The surface this nanobody covers is a stretch of helix with exposed hydrophobic and basic side chains, the loop that follows it, and several acidic residues nearby. It belongs to a threonine/serine exporter-like N-terminal domain-containing protein from Lachnospiraceae.

The target sequence is: MENEDKKVLDLSMEAGRILLDAGAEIFRVEETIKRIAMAFGIEKCSPFVMSTGIFLTAENEEGEMYASVKHIPIQGAKLHRIAAVNQLSREIVEGKYTIEEAEKKTGRN

The starting nanobody sequence is: EVQLVESGGGLVQAGESLRLSCAASGSGGIFYMMGWYRQPPGKQREGVAAIYLFGRTKYAESVKGRFAISKANAKNTVYLQMNSLRPEDTAVYYCKVDDFDSSYWGQGTQVTVSS

Co-folded model of the target and the binder:
């Protein structure tokens, strides 16, 4: 149970990290993180995104808290990575992957 | 505009079963959550069961093991199988569906369980 929630939030954070690292707009990064978490059943998810980092907090229905921070070194925009993550994000929201399949896909990009 | 059509309610005796259904129409988008709430007589509306986009389900403690939620994605329809019904399950049952922008509620269907 708690491991599954952590996997969902780690996936959401990884998607956000890749988008931010590739130069995506902050509001898009926040939206992506929230929507992935919601699609897997985590409704209380609060990303805070800056140009060089992401803070993510969340709470499950048992009141267990999750907190994670990722530092994002400044890099130039990588359009092919933005396109790949945007497509994968749409596919996740459309229900095309399990959490395990999505984790493998993010690892390849 | 999203429209919800609920069916399957009624009057039954304790120990019997009912199956509720809710068909959503009028949306081109995706519902990330479909679920059931109920309002017992004289009480506040409470959550009963929910099913999320990738199949994760959640249940109120009072119905675990007796109720089962499921969905048919091709029909945008959510079901609630209610087994081993008790008089305290008597309530108006409401369908709720959420897309990422909004929540939509059904009109409610009465379930009455007599002793």
């Amino acid at each position: 149970m708690e491991n599954e929630d952590k996997k969902v939030l780690d996936l959401s954070m990884e998607a956000g990290r890749i988008l931010l690292d590739a130069g995506a707009e902050i509001f898009r990064v926040e939206e992506t993180i929230k929507r992935i978490a919601m699609a897997f059943g985590i409704e209380k998810c609060s990303p805070f995104v800056m140009s060089t980092g992401i803070f993510l907090t969340a709470e499950n229905e048992e009141g267990e808290m999750y907190a994670s921070v990722k530092h994002i070194p400044i890099q130039g925009a990588k359009l092919h990575r933005i396109a790949a993550v945007n497509q994968l994000s749409r596919e996740i929201v459309e229900g095309k992957y399990t959490i395990e399949e999505a984790e493998k896909k993010t690892g390849r990009n | 505009e999203v429209q919800l059509v609920e069916s399957g309610g009624g009057l039954v005796q304790a120990g019997e079963s009912l199956r509720l259904s809710c068909a959503a129409s009028g949306s081109g988008g995706i519902f990330y959550m479909m679920g059931w709430y109920r309002q017992p007589p004289g009480k506040q509306r409470e959550g009963v069961a929910a099913i999320y986009l990738f199949g994760r389900t959640k249940y109120a403690e009072s119905v675990k093991g007796r109720f089962a939620i499921s969905k048919a994605n091709a029909k945008n329809t959510v079901y609630l199988q209610m087994n081993s019904l008790r008089p305290e399950d008597t309530a108006v049952y409401y369908c709720k569906v959420d897309d990422f922008d909004s929540s939509y509620w059904g009109q409610g269907t009465q379930v009455t369980v007599s002793s």

All structures and outcomes here are computed predictions, and real binding may differ. Residues are numbered sequentially along each chain, not by an antibody scheme. Each candidate is made from, and compared with, the best design so far, called the reference.

How would swapping the binder's tyrosine 32 to methionine, phenylalanine 54 to tyrosine and phenylalanine 100 to glutamine change the interaction? It is predicted to weaken it greatly. In the starting design, Tyr32 rests against the target's Met38 and hydrogen-bonds to its Glu43. Phe54 lies against target Ala39, Phe40, Ile92 and Gly95, and Phe100 against Arg35, Met38 and Val93. The candidate has no reliable modelled placement, so the damage cannot be traced to one swap.

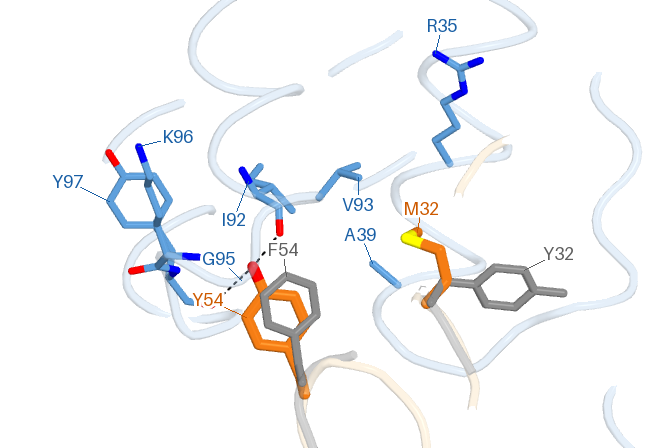
Phenylalanine 54 to tyrosine and tyrosine 32 to methionine, with old side chains gray, new ones orange, and target residues including Arg35, Ala39 and Val93 blue. Only one of the repeated predictions is pictured each time, with dashes for its possible hydrogen bonds; the description keeps to bonds found in a majority of the models.

Is the candidate with tyrosine 52 to arginine, arginine 56 to asparagine and lysine 58 to arginine a stronger or weaker binder than the reference? Much weaker, by prediction. These CDR2 residues all have acidic partners on the target: Tyr52 hydrogen-bonds to Glu43, while Arg56 and Lys58 form salt bridges with Asp5 and Glu61, respectively. No convincing complex emerges although the net charge is unchanged, which suggests that the placement of each group matters.

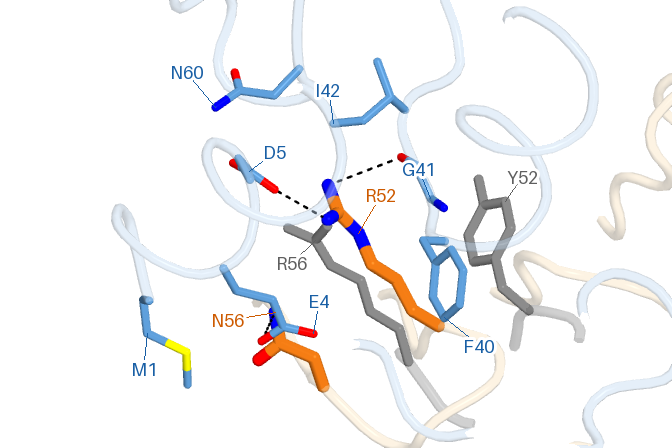
Tyrosine 52 to arginine and arginine 56 to asparagine, near target Glu4, Asp5, Phe40 and Gly41.

What is your verdict on tyrosine 32 to phenylalanine with aspartate 101 to glutamate: tighter, looser or the same? Looser, in the model. Phe32 still touches target Met38 and Glu43 but has no hydroxyl for the hydrogen bond, and Glu101 drops the salt bridge that Asp101 makes with target Arg35. Either loss may contribute, and new contacts from the binder's Arg56 apparently do not compensate.

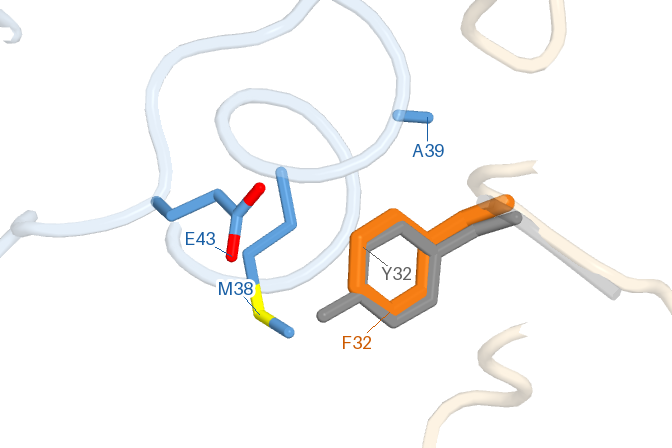
Tyrosine 32 to phenylalanine, beside target Met38, Ala39 and Glu43.

What happens to complex formation with tyrosine 32 to asparagine, tyrosine 52 to phenylalanine and phenylalanine 100 to valine? It is predicted to be strongly disfavoured. The swaps remove both hydroxyls that bond to target Glu43 and both rings that touch target Met38. That is a plausible cause, though the new complex is too uncertain to inspect.

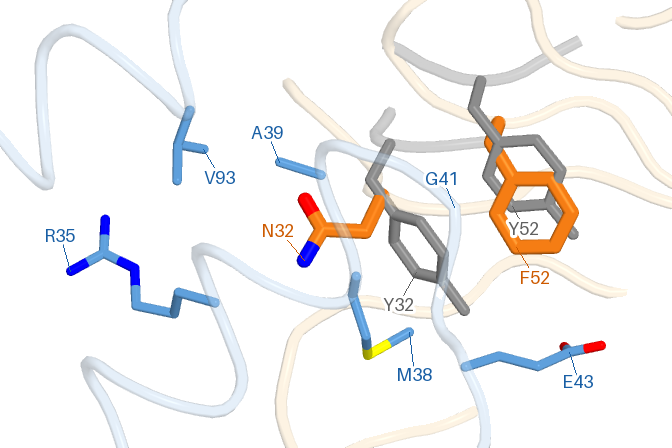
Tyrosine 52 to phenylalanine and tyrosine 32 to asparagine, with target Met38, Gly41 and Glu43.

How would phenylalanine 54 to alanine with phenylalanine 100 to tryptophan change the interaction? It is expected to strengthen it. Ala54 gives up the ring's contacts with target Ile92 and Gly95, stays against Phe40, and makes a backbone-to-backbone hydrogen bond with Ala39. Trp100 covers target Arg35 and Met38 but leaves Val93. The binder's Arg56 gains contacts with target Glu4 and the Phe40 backbone, while its Asp101 loses the salt bridge. A smaller residue at 54 may let CDR2 settle closer, though the tryptophan could also be responsible. Both swaps enter the reference.

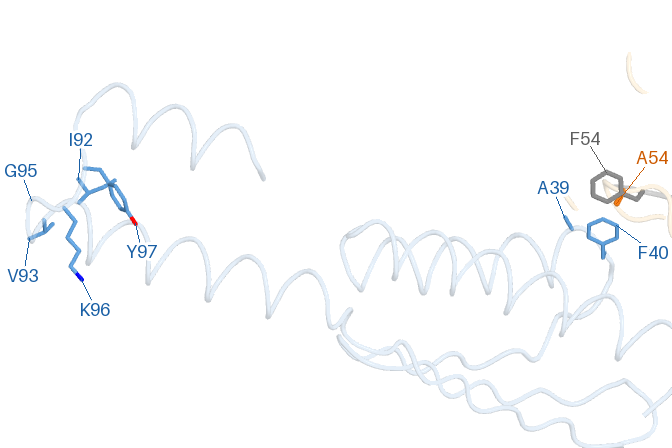
Phenylalanine 54 to alanine, among target Ala39, Phe40, Ile92 and Gly95.

Does leucine 53 to glycine with arginine 56 to glutamate give a stronger or weaker binder? A far weaker one is predicted. In the reference, Leu53 touches target Ala39, and Arg56 forms salt bridges with target Glu2, Glu4 and Asp5. Glycine offers no side chain, and glutamate would probably be repelled by that acidic cluster. The model finds no dependable fit.

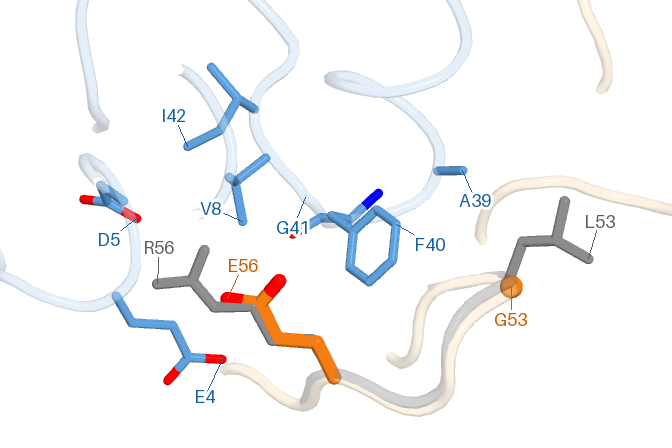
Arginine 56 to glutamate and leucine 53 to glycine, overlaid on the reference pose near target Glu4, Asp5 and Ala39.

Is binding tighter, looser or the same with phenylalanine 31 to leucine, lysine 96 to arginine and tryptophan 100 to leucine? About the same, as computed. Position 31 makes no lasting contact either way. Arg96 gains a salt bridge with target Glu43, and Leu100 touches target Lys34 and Arg35 where tryptophan covers Arg35 and Met38. The binder's Tyr32 trades target Glu43 for Arg35 and Ala39. Gains and losses seem to cancel, and the reference stays.

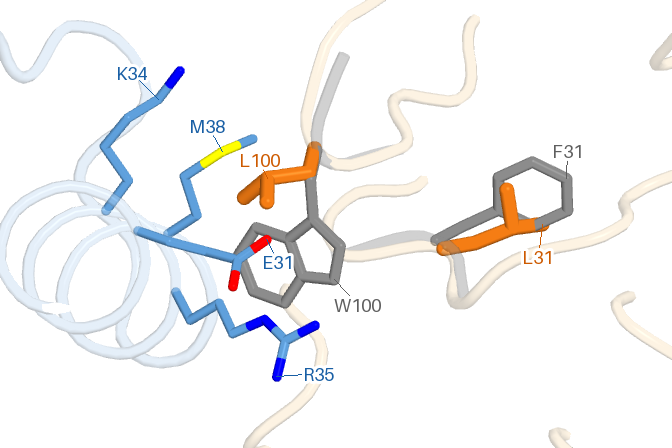
Tryptophan 100 to leucine and phenylalanine 31 to leucine, with the old binder overlaid on the new pose near target Lys34, Arg35 and Met38.

What do you expect for complex formation after tyrosine 32 to alanine, tyrosine 52 to serine and leucine 53 to proline? It is predicted to be heavily disfavoured. Both tyrosines that hold target Glu43 give way to short side chains, and proline may distort CDR2 where Leu53 meets target Ala39. With no trustworthy structure for the candidate, these explanations remain inferences.

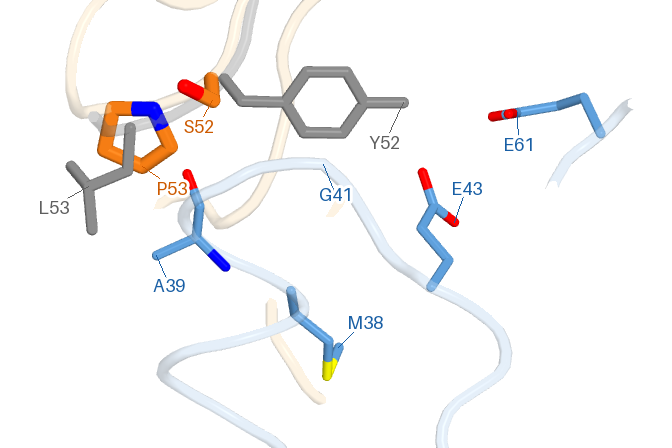
Tyrosine 52 to serine and leucine 53 to proline, overlaid on the reference pose by target Ala39, Gly41 and Glu43.

How would lysine 96 to arginine with aspartate 98 to methionine change the interaction? It is predicted to weaken it. Asp98 sits close to the like charge of target Glu43, so replacing it might seem helpful. Here, however, Met98 only grazes Glu43, Arg96 finds no steady partner, and the binder's Tyr32 loses its hydrogen bond to that glutamate. The candidate appears to give up a contact for little in return.

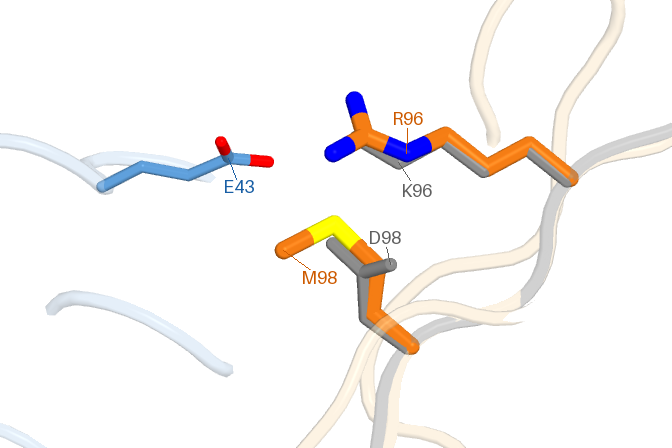
Aspartate 98 to methionine and lysine 96 to arginine, with the old binder overlaid on the new pose at target Glu43.

Is the candidate with aspartate 98 to methionine, tryptophan 100 to leucine and aspartate 101 to leucine stronger or weaker than the reference? Stronger, in the model. Met98 now lies against target Met38 and Glu43, and Leu100 against Glu31, Lys34 and Arg35, while position 101 stays out of contact. The binder's Tyr32 leaves target Glu43 to touch Ala39 and Arg35, hydrogen-bonding to the latter. Neither Met98 nor Leu100 came with a gain earlier, so the benefit may depend on the combination, which also removes two negative charges near a largely acidic site. All three swaps carry forward.

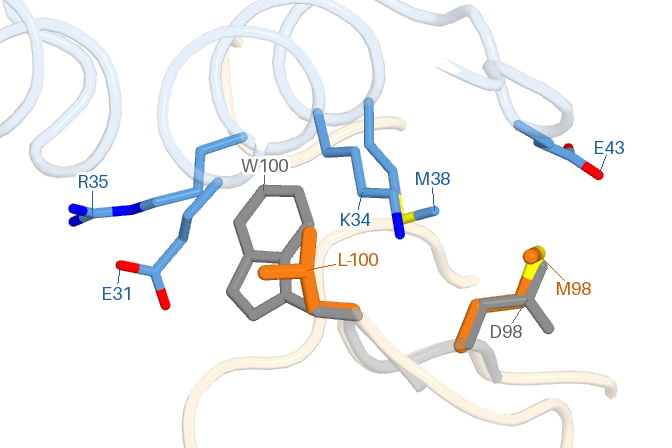
Tryptophan 100 to leucine and aspartate 98 to methionine, with the old binder overlaid on the new pose near target Lys34, Arg35, Met38 and Glu43.

What is your verdict on tyrosine 52 to phenylalanine with leucine 100 to valine: tighter, looser or the same? Much looser, by prediction. Phe52 keeps the ring's contacts with target Gly41 and Glu43 but loses the hydrogen bonds to Glu43 and Glu61. The shorter Val100 no longer reaches target Glu31. A new bond from the binder's Tyr37 to target Glu43 does not rescue the candidate. The hydroxyl at 52 looks valuable, although valine may share the blame.

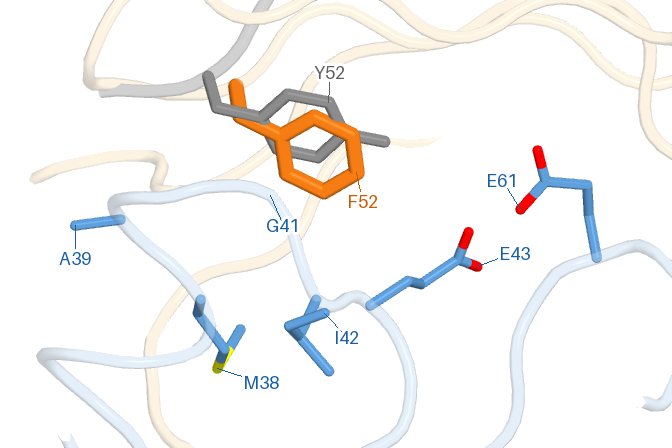
Tyrosine 52 to phenylalanine, with target Gly41, Glu43 and Glu61.

How does complex formation fare with methionine 33 to valine and arginine 56 to methionine? It is predicted to be disfavoured. Position 33 touches target Glu43 either way. Met56 merely rests on target Gly41, giving up arginine's salt bridges to the acidic cluster and its hydrogen bond to the Phe40 backbone. A salt bridge that the binder's Lys96 makes with target Glu43 in this reference also disappears, so lost charge pairing is a likely cause.

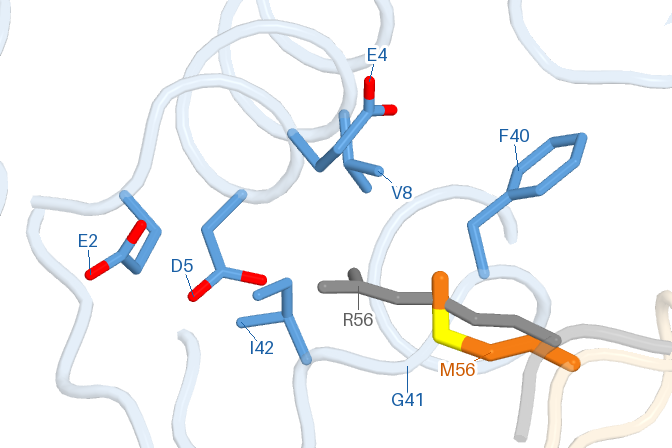
Arginine 56 to methionine, near target Glu2, Glu4, Asp5 and Gly41.

How would lysine 58 to histidine with methionine 98 to serine change the interaction? It is expected to weaken it. His58 still touches target Glu61 but lacks lysine's salt bridge there and its hydrogen bond to the Gly41 backbone. Ser98 gives up contact with target Met38 and hydrogen-bonds to Glu43, while the binder's Tyr52 loses its own bond to that residue. Both positions may need the reach of a longer side chain.

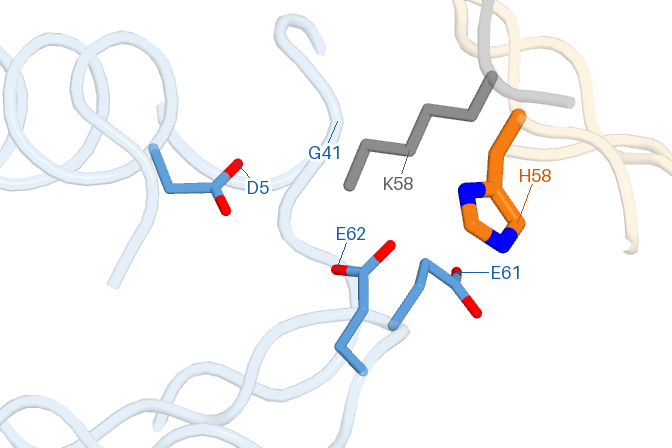
Lysine 58 to histidine, beside target Asp5, Gly41 and Glu61.

Do phenylalanine 31 to leucine, arginine 56 to glutamate and methionine 98 to serine make a stronger or weaker binder? Far weaker, as computed. Phe31 has no stable contact to lose, but glutamate at 56 again puts a negative charge where the target presents Glu2, Glu4 and Asp5, and serine removes the bulk that meets target Met38. Repulsion probably contributes, though the model cannot place this candidate with any certainty.

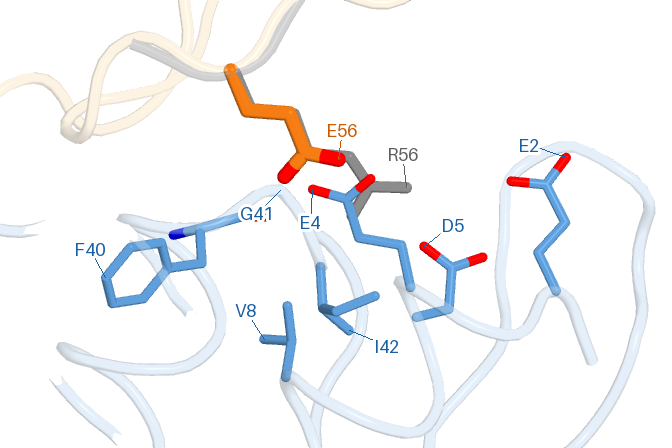
Arginine 56 to glutamate, overlaid on the reference pose by target Glu2, Glu4 and Asp5.

Is binding tighter, looser or the same with tyrosine 52 to asparagine, leucine 53 to methionine and leucine 100 to asparagine? Much looser binding is predicted. In the reference, Tyr52 links target Glu43 and Glu61, Leu53 sits on target Ala39 and Val93, and Leu100 lies along the helix at target Lys34 and Arg35. Asparagine is probably too short for the first role and too polar for the last, but there is no credible modelled complex in which to check.

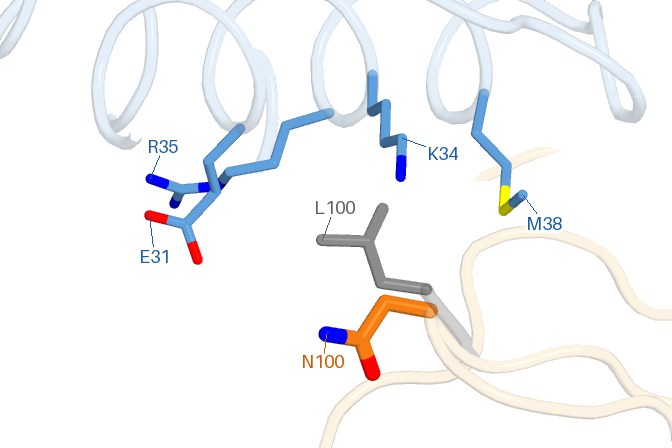
Leucine 100 to asparagine, overlaid on the reference pose along target Glu31, Lys34 and Arg35.

What happens to complex formation with phenylalanine 31 to leucine, methionine 33 to alanine and lysine 96 to arginine? It is predicted to be favoured. Leu31 makes no steady contact, Ala33 only brushes target Glu43 where methionine presses against it, and Arg96 keeps lysine's salt bridge to the same glutamate. The binder's Tyr32 even loses its hydrogen bond to target Arg35. The contacts do not explain the gain. All three swaps enter the reference.

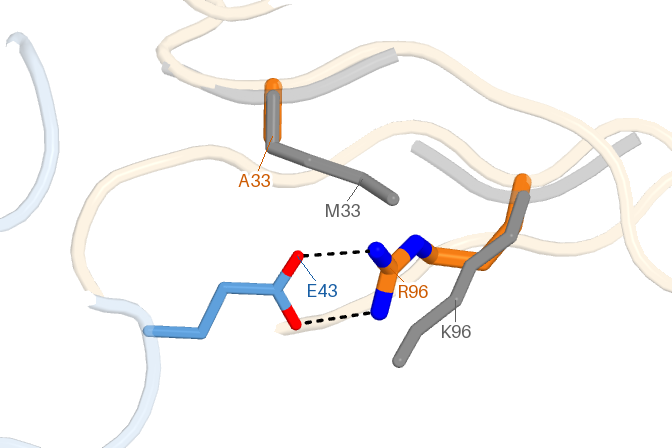
Lysine 96 to arginine and methionine 33 to alanine, beside target Glu43.

This candidate is the best overall, and is predicted to bind far better than the starting nanobody. It differs from the start by carrying Leu31, Ala33, Ala54, Arg96, Met98, Leu100 and Leu101.

Its sequence is: EVQLVESGGGLVQAGESLRLSCAASGSGGILYAMGWYRQPPGKQREGVAAIYLAGRTKYAESVKGRFAISKANAKNTVYLQMNSLRPEDTAVYYCRVMDLLSSYWGQGTQVTVSS

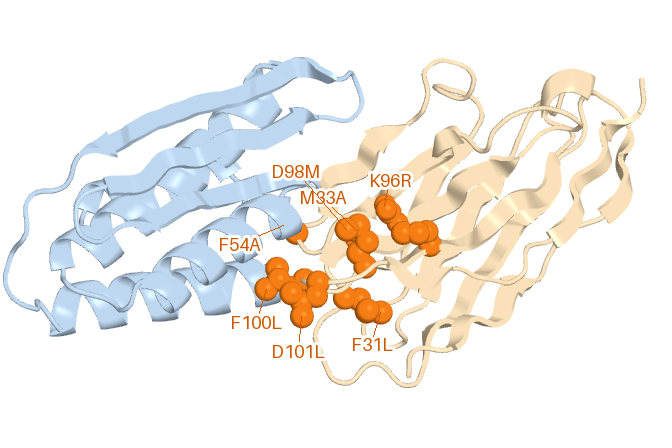
The whole final complex, with the target pale blue, the binder pale orange, and side chains that differ from the start as orange spheres.

The predictions favour a binder that meets this target's acidic residues with positive charges and hydrogen-bond donors. In CDR2, that means arginine at 56 for target Asp5 and the Phe40 backbone, lysine at 58 for Asp5, Glu61 and the Gly41 backbone, and tyrosine at 52 for Glu43 and Glu61. A basic residue at 96 in CDR3 can also pair with target Glu43.

Over the helical surface, they favour tyrosine at 32 and leucine at 53 around target Ala39 and Val93, methionine at 98 against target Met38, and a sizeable hydrophobic residue such as leucine at 100 against target Lys34 and Arg35. Alanine is enough at 54, where the backbone supplies a hydrogen bond.

Every candidate combines swaps, so each single-position preference is an inference. With that caution, the predictions argue against an acidic or neutral residue at 56, histidine at 58, replacing Tyr32, Tyr52 or Leu53, serine at 98, and a small or polar side chain at 100.